# Designing a minibinder against an Acinetobacter DUF465 protein

The target is the DUF465 domain-containing protein from Acinetobacter sp. 2JN-4.

Target sequence: MNLRDQFCIEPNDTIDKLLDEQKQLDSEILSLREEIDIYDELKRCYPDLQFKIEQLKIIQNHKLDYLRNKLKALNSLSKYVSD

Starting binder: NSSSAVEEELETALEEAMEFAVDLIDEVTELKKEYGNSPESKEIQFDLLFKLLDKVEDVQTAAEKTGDKEPIKKVNKKLTDITSEAVSAVFSPQ

Backbone model:
């Protein structure tokens, strides 16, 4: 039995803020993923916009990766603090 | 002369986009130096990327007026390089 398992979990604003931010990031990531998936369809439907859509997709894919990494960090921190 | 005017318009738009990209990279560098990658700093960096897309669109519009596939292809490669450099500056691990 690990003595650290007996630490009290601090019920405070910090944990609530972490959970709220995780929820917001989950929603934003899902929305952005769906938008990016539509870009491939839009490129086929509107060939004259293909270049614009490709540039937008470059930016949005990197933003998606950034948000996923941020969420991963918050999940790790949240688990550490909650245990 | 319509052809010469169209080519000059394209060169001007491309120069403006390249200058904006240089300014964007300098601004991102200063934001990271002063504020790191705080949420507020990142929002400004993202806003700059989307403003760069407005400049890229201006260049694409000017390029399409030339009516020639080869100048358009060459310009699109430069625009992709500009976008990729700006994205690299924003999302690099710093």
């Amino acid at each position: 039995m690990n003595l650290r398992d007996q630490f009290c979990i601090e019920p405070n604003d910090t944990i609530d803020k972490l959970l709220d931010e995780q929820k917001q990031l989950d929603s934003e990531i899902l929305s952005l993923r769906e938008e990016i998936d539509i870009y491939d369809e839009l490129k086929r439907c509107y060939p004259d916009l293909q270049f614009k859509i490709e540039q937008l997709k470059i930016i949005q894919n990197h933003k998606l990766d950034y948000l996923r990494n941020k969420l991963k960090a918050l999940n790790s921190l949240s688990k550490y603090v909650s245990d | 002369n319509s052809s010469s005017a169209v080519e000059e318009e394209l060169e001007t738009a491309l120069e403006e986009a390249m200058e904006f990209a240089v300014d964007l990279i300098d601004e991102v560098t200063e934001l990271k130096k002063e504020y790191g990658n705080s949420p507020e700093s990142k929002e400004i960096q993202f806003d700059l990327l989307f403003k760069l897309l407005d400049k890229v669109e201006d260049v694409q519009t000017a390029a399409e007026k030339t009516g020639d596939k080869e100048p358009i292809k060459k310009v699109n490669k430069k625009l992709t390089d500009i976008t990729s450099e700006a994205v690299s500056a924003v999302f690099s691990p710093q």

All structures and changes in binding are computational predictions, unconfirmed by measurement.

Round 1. What does V87A, in the binder's third helix, do to the starting design? Result: a large predicted gain, and this design becomes the parent. Alanine sits against target Ile59 and His62, as valine did. Elsewhere, binder Val56, Thr80 and Thr83 gain packing against target Phe51, Ile58 and Gln55, respectively, while some second-helix contacts with target Tyr66 and Gln60 disappear. The smaller side chain may let the third helix settle closer to the target.

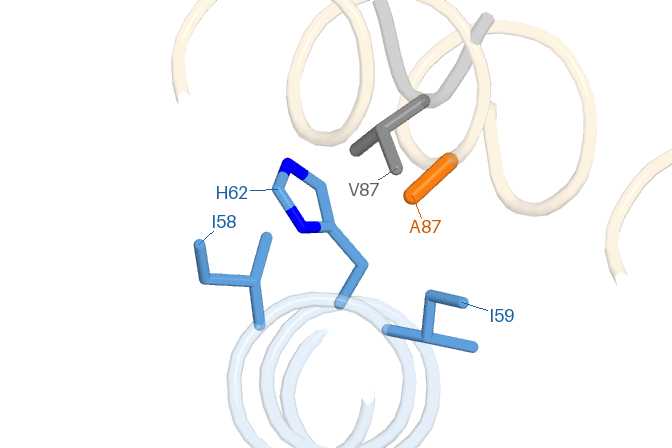
V87A beside target Ile58, Ile59 and His62, with the old side chain in gray, the new one in orange and target residues in blue. The close-ups each come from a single predicted structure, whose polar contacts are dashed; the discussion ignores those that don't recur across predictions.

Round 2. How does L79W, a bulky aromatic substitution in the third helix, fare? Result: it scores below the parent and is dropped. Tryptophan meets target Phe51 just as leucine did, and binder Phe91 adds a contact with target Tyr66. The contacts alone do not explain the loss, though the double ring may fit this space less comfortably.

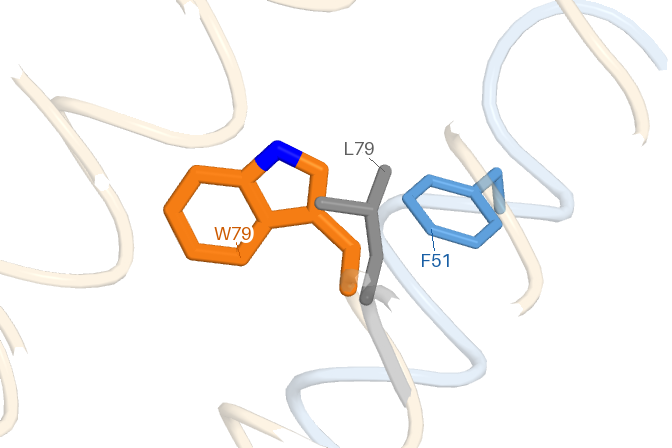
L79W beside target Phe51.

Round 3. What happens when L53V and E57N are made together in the second helix? Result: the pair is predicted to bind more tightly, and both substitutions carry forward. Binder Leu53 rested on target Leu56 and Ile59, whereas valine only grazes them and Gln55. Binder Asn57 packs against target Lys52 in place of glutamate's salt bridge, and binder Val56 picks up target Gln55. That salt bridge is evidently dispensable here, but neither substitution can be credited alone.

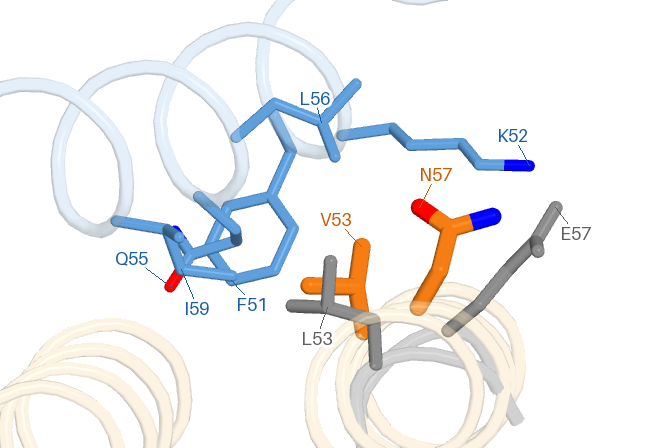
L53V and E57N with target Phe51, Lys52, Gln55, Leu56 and Ile59.

Round 4. Does T80S, which removes a methyl group from the third helix, make a difference? Result: it is predicted to stabilize the complex and joins the parent. Serine keeps the hydrogen bond to target Gln55 and gives up threonine's contact with target Ile58. The hydroxyl seems to be the useful part, and an unbranched side chain may position it more easily.

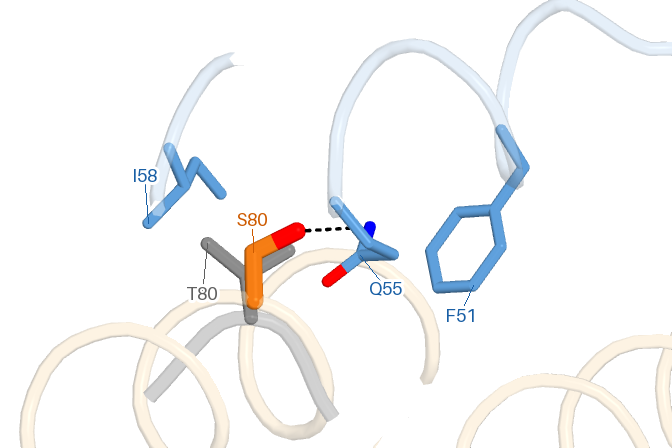
T80S with target Phe51, Gln55 and Ile58.

Round 5. What about V56A in the second helix together with F91L in the third? Result: a large predicted loss, so the parent stays. Binder Ala56 still touches target Phe51 but loses valine's contact with target Gln55. Binder Leu91 lies against target His62 and Lys63, like the ring it replaces. Binder Phe50 gains target Leu56, and binder Val53 gains target Lys52 and Gln55. Both substitutions remove nonpolar surface, a plausible cost, but their effects cannot be separated.

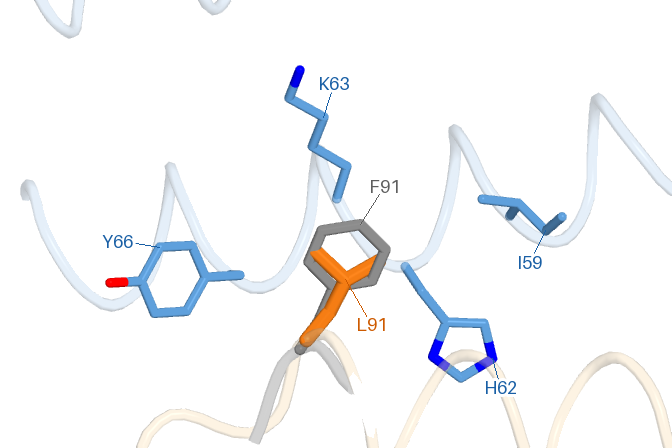
F91L with target Ile59, His62, Lys63 and Tyr66.

Round 6. How does Q60H, in the second helix, compare? Result: it scores about level with the parent and is not kept. Glutamine and histidine both lean on target Phe51, suggesting that either medium-sized polar side chain can cover that ring. The extra contacts of binder Phe50 and Val53 from round 5 appear again, without evident benefit.

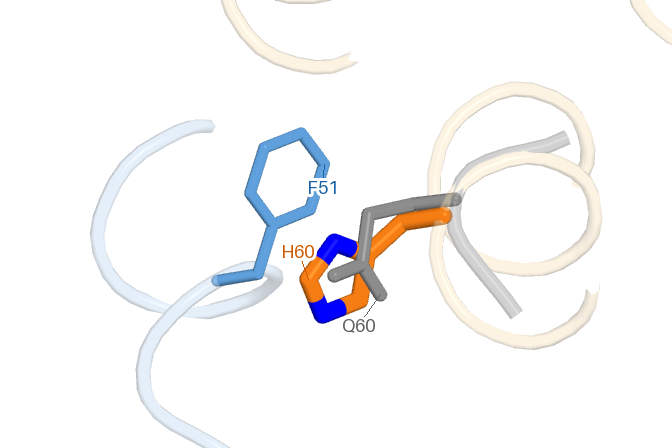
Q60H beside target Phe51.

Round 7. What does N1G do at the binder's amino terminus? Result: predicted binding is essentially unchanged, and the parent stands. Neither asparagine nor glycine makes a lasting contact with the target from this loop position, which fits the lack of effect.

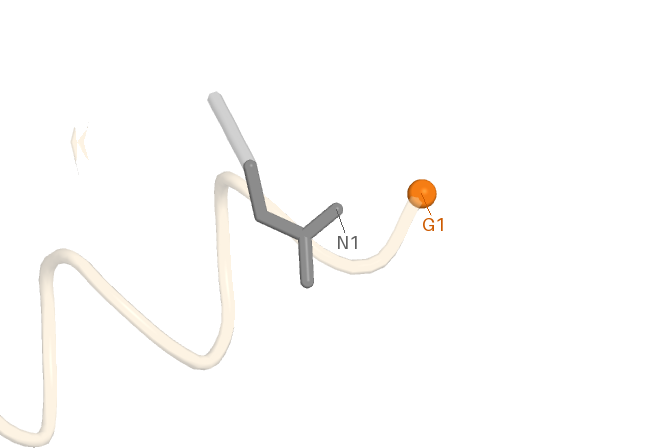
N1G, with the old binder laid onto the new pose and no target residue near enough to draw.

Round 8. What if Q60H is paired with its helix neighbor T61K? Result: the design roughly ties with the parent, and neither substitution is retained. Binder His60 again takes over glutamine's contact with target Phe51. Binder position 61 has no steady partner on the target as threonine or lysine, so the added positive charge probably has nothing to pair with there.

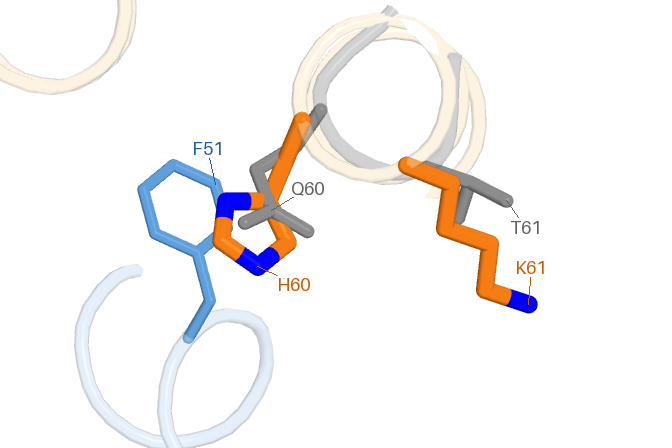
Q60H and T61K with target Phe51.

Round 9. What comes of L79F, a single aromatic ring in the third helix? Result: it is predicted to bind more weakly and is set aside. Leucine's packing against target Phe51 is lost, and phenylalanine merely brushes target Gln55. Hydrophobicity alone appears insufficient, perhaps because a flat ring cannot match leucine's branched shape.

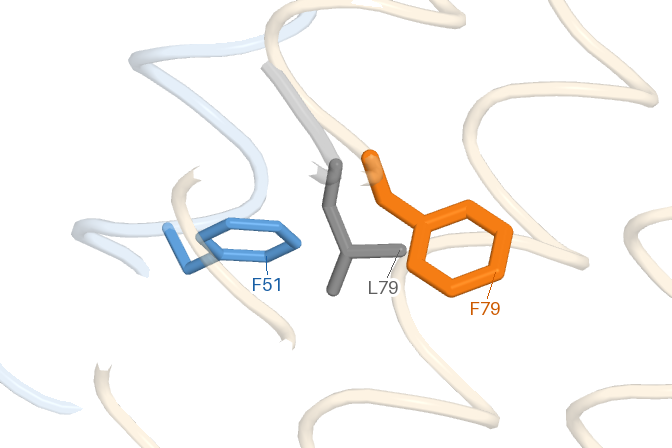
L79F beside target Phe51.

Round 10. How does F91M, late in the third helix, turn out? Result: it scores below the parent, which keeps its phenylalanine. Methionine reaches the same target residues, His62 and Lys63, so a change of partners is not the explanation. A broad, rigid ring may cover them better than a flexible chain does.

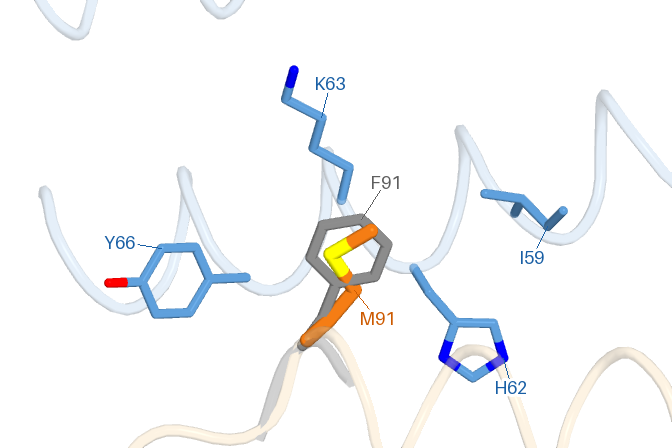
F91M with target Ile59, His62, Lys63 and Tyr66.

Round 11. What follows when Q60H is combined with S84H in the third helix? Result: no appreciable predicted change, and the parent is retained. Binder His60 stays against target Phe51. Binder Ser84 made both backbone and side-chain hydrogen bonds with target His62, while His84 loses the backbone bond, keeps the other and adds packing against target Ile58. These changes may roughly cancel.

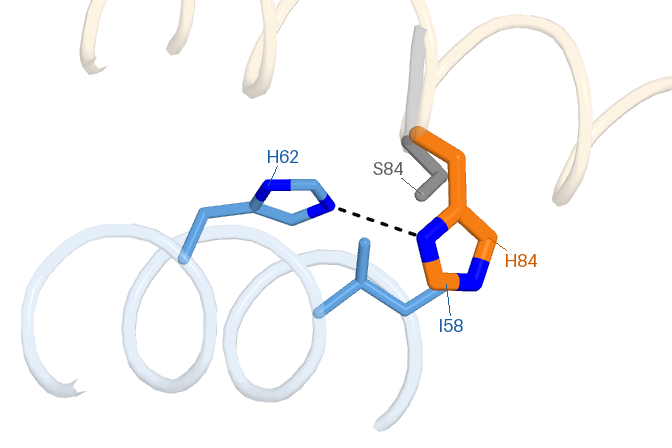
S84H with target Ile58 and His62.

Round 12. What is the effect of L79Q, which puts a polar amide in the third helix? Result: it is predicted to destabilize the complex and is discarded. Where leucine packed against target Phe51, glutamine makes only glancing contact with that ring and target Gln55. It is similar in size, but probably lacks the nonpolar surface this spot needs.

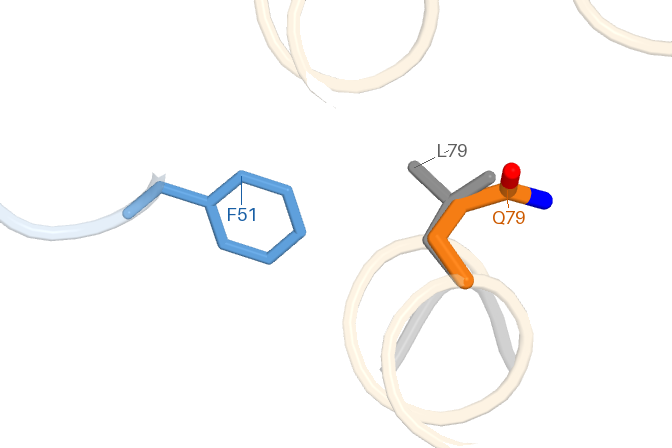
L79Q beside target Phe51.

Round 13. And L79K, with a positive charge at the same position? Result: it scores far below the parent and is not adopted. The prediction yields no reliable arrangement of the complex, so lysine's contacts cannot be described. One likely reason is the cost of burying a charge where leucine met target Phe51.

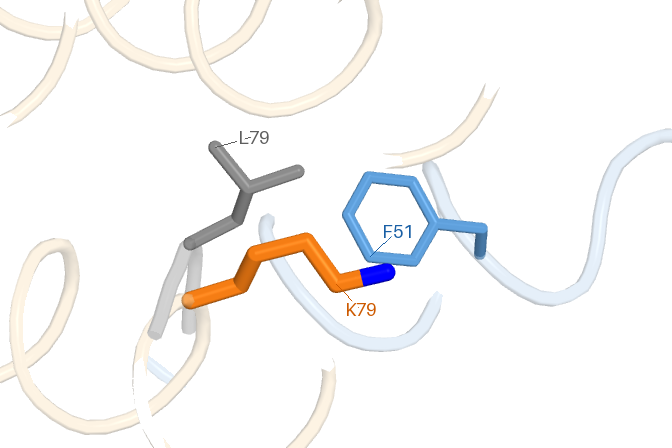
L79K beside target Phe51.

Round 14. How does the third helix respond to F91N, a small polar replacement? Result: a predicted loss, leaving the parent in place. Asparagine touches target His62 and hydrogen-bonds to its backbone, but lacks phenylalanine's contact with target Lys63. Binder Ser84 loses its bonds to target His62, and binder Thr83 its packing against target Gln55. Meanwhile binder Lys42 reaches target Tyr66, and binder Phe46 meets target His62 and Lys63. The binder seems to shift without the ring, and the new contacts apparently do not compensate.

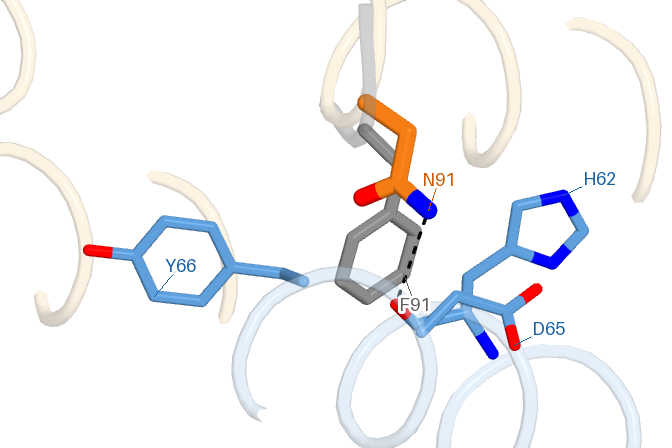
F91N with target His62, Asp65 and Tyr66, the old binder laid onto the new pose.

Round 15. What does T83H do in the middle of the third helix? Result: it is predicted to bind far more weakly, and threonine stays. Binder Thr83 hydrogen-bonds to target Gln55 and nestles against Gln55, Ile58 and Ile59. With histidine, the binder cannot be placed with confidence. The ring is plausibly too large for so enclosed a site.

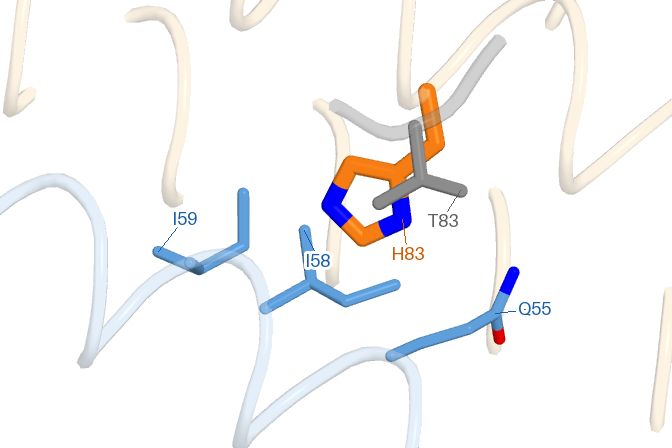
T83H with target Gln55, Ile58 and Ile59.

Round 16. Where does Q60F, an aromatic substitution in the second helix, land? Result: far below the parent, so it is dropped. Phenylalanine keeps glutamine's contact with target Phe51 and adds target Gln55. Binder Ile72 also reaches Phe51, but binder Val56 and Leu79 both lose it. The new ring may disrupt the packing around that target residue in a way histidine does not.

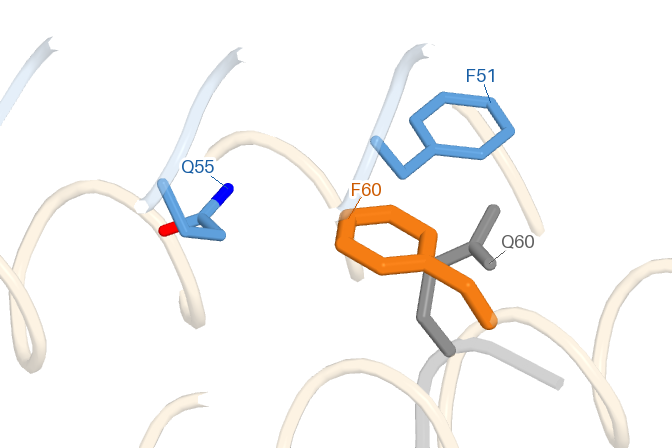
Q60F with target Phe51 and Gln55.

The best design overall is the parent from round 4. It carries L53V, E57N, T80S and V87A, and is predicted to bind far more tightly than the starting binder, with a confidently modelled interface.

Final binder: NSSSAVEEELETALEEAMEFAVDLIDEVTELKKEYGNSPESKEIQFDLLFKLVDKVNDVQTAAEKTGDKEPIKKVNKKLSDITSEAASAVFSPQ

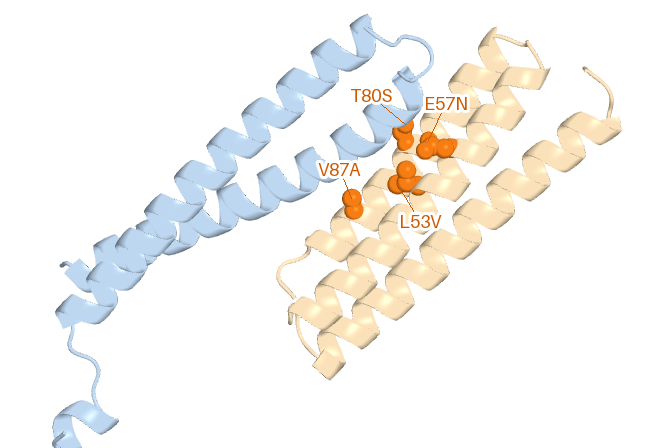
The whole final complex, with the target in pale blue, the binder in pale orange and side chains that differ from the start as orange spheres.

The predictions favor a binder that fits closely along the target's helical surface from Phe51 to Lys63. At one end, binder Val56, Gln60, Asn76 and Leu79 surround target Phe51. Leucine is preferred at binder position 79 over the aromatic, polar and charged alternatives tried, while position 60 accepts glutamine or histidine but not phenylalanine. Nearby, binder Val53 and Asn57 are favored as a pair, even without a salt bridge to target Lys52.

In the middle, binder Leu49 and Phe50 cover target Ile59, and the predictions favor small side chains on the third helix: Ser80 and Thr83 offer hydroxyls to target Gln55, and Ala87 fits against target Ile59 and His62. Binder position 84 can hydrogen-bond to target His62 as either serine or histidine. At the far end, position 91 does best as phenylalanine, lying across target His62 and Lys63. For predicted binding, the things to avoid are removing that ring, adding bulk at binder positions 83 and 87, and crowding or burying a charge in the cluster around target Phe51.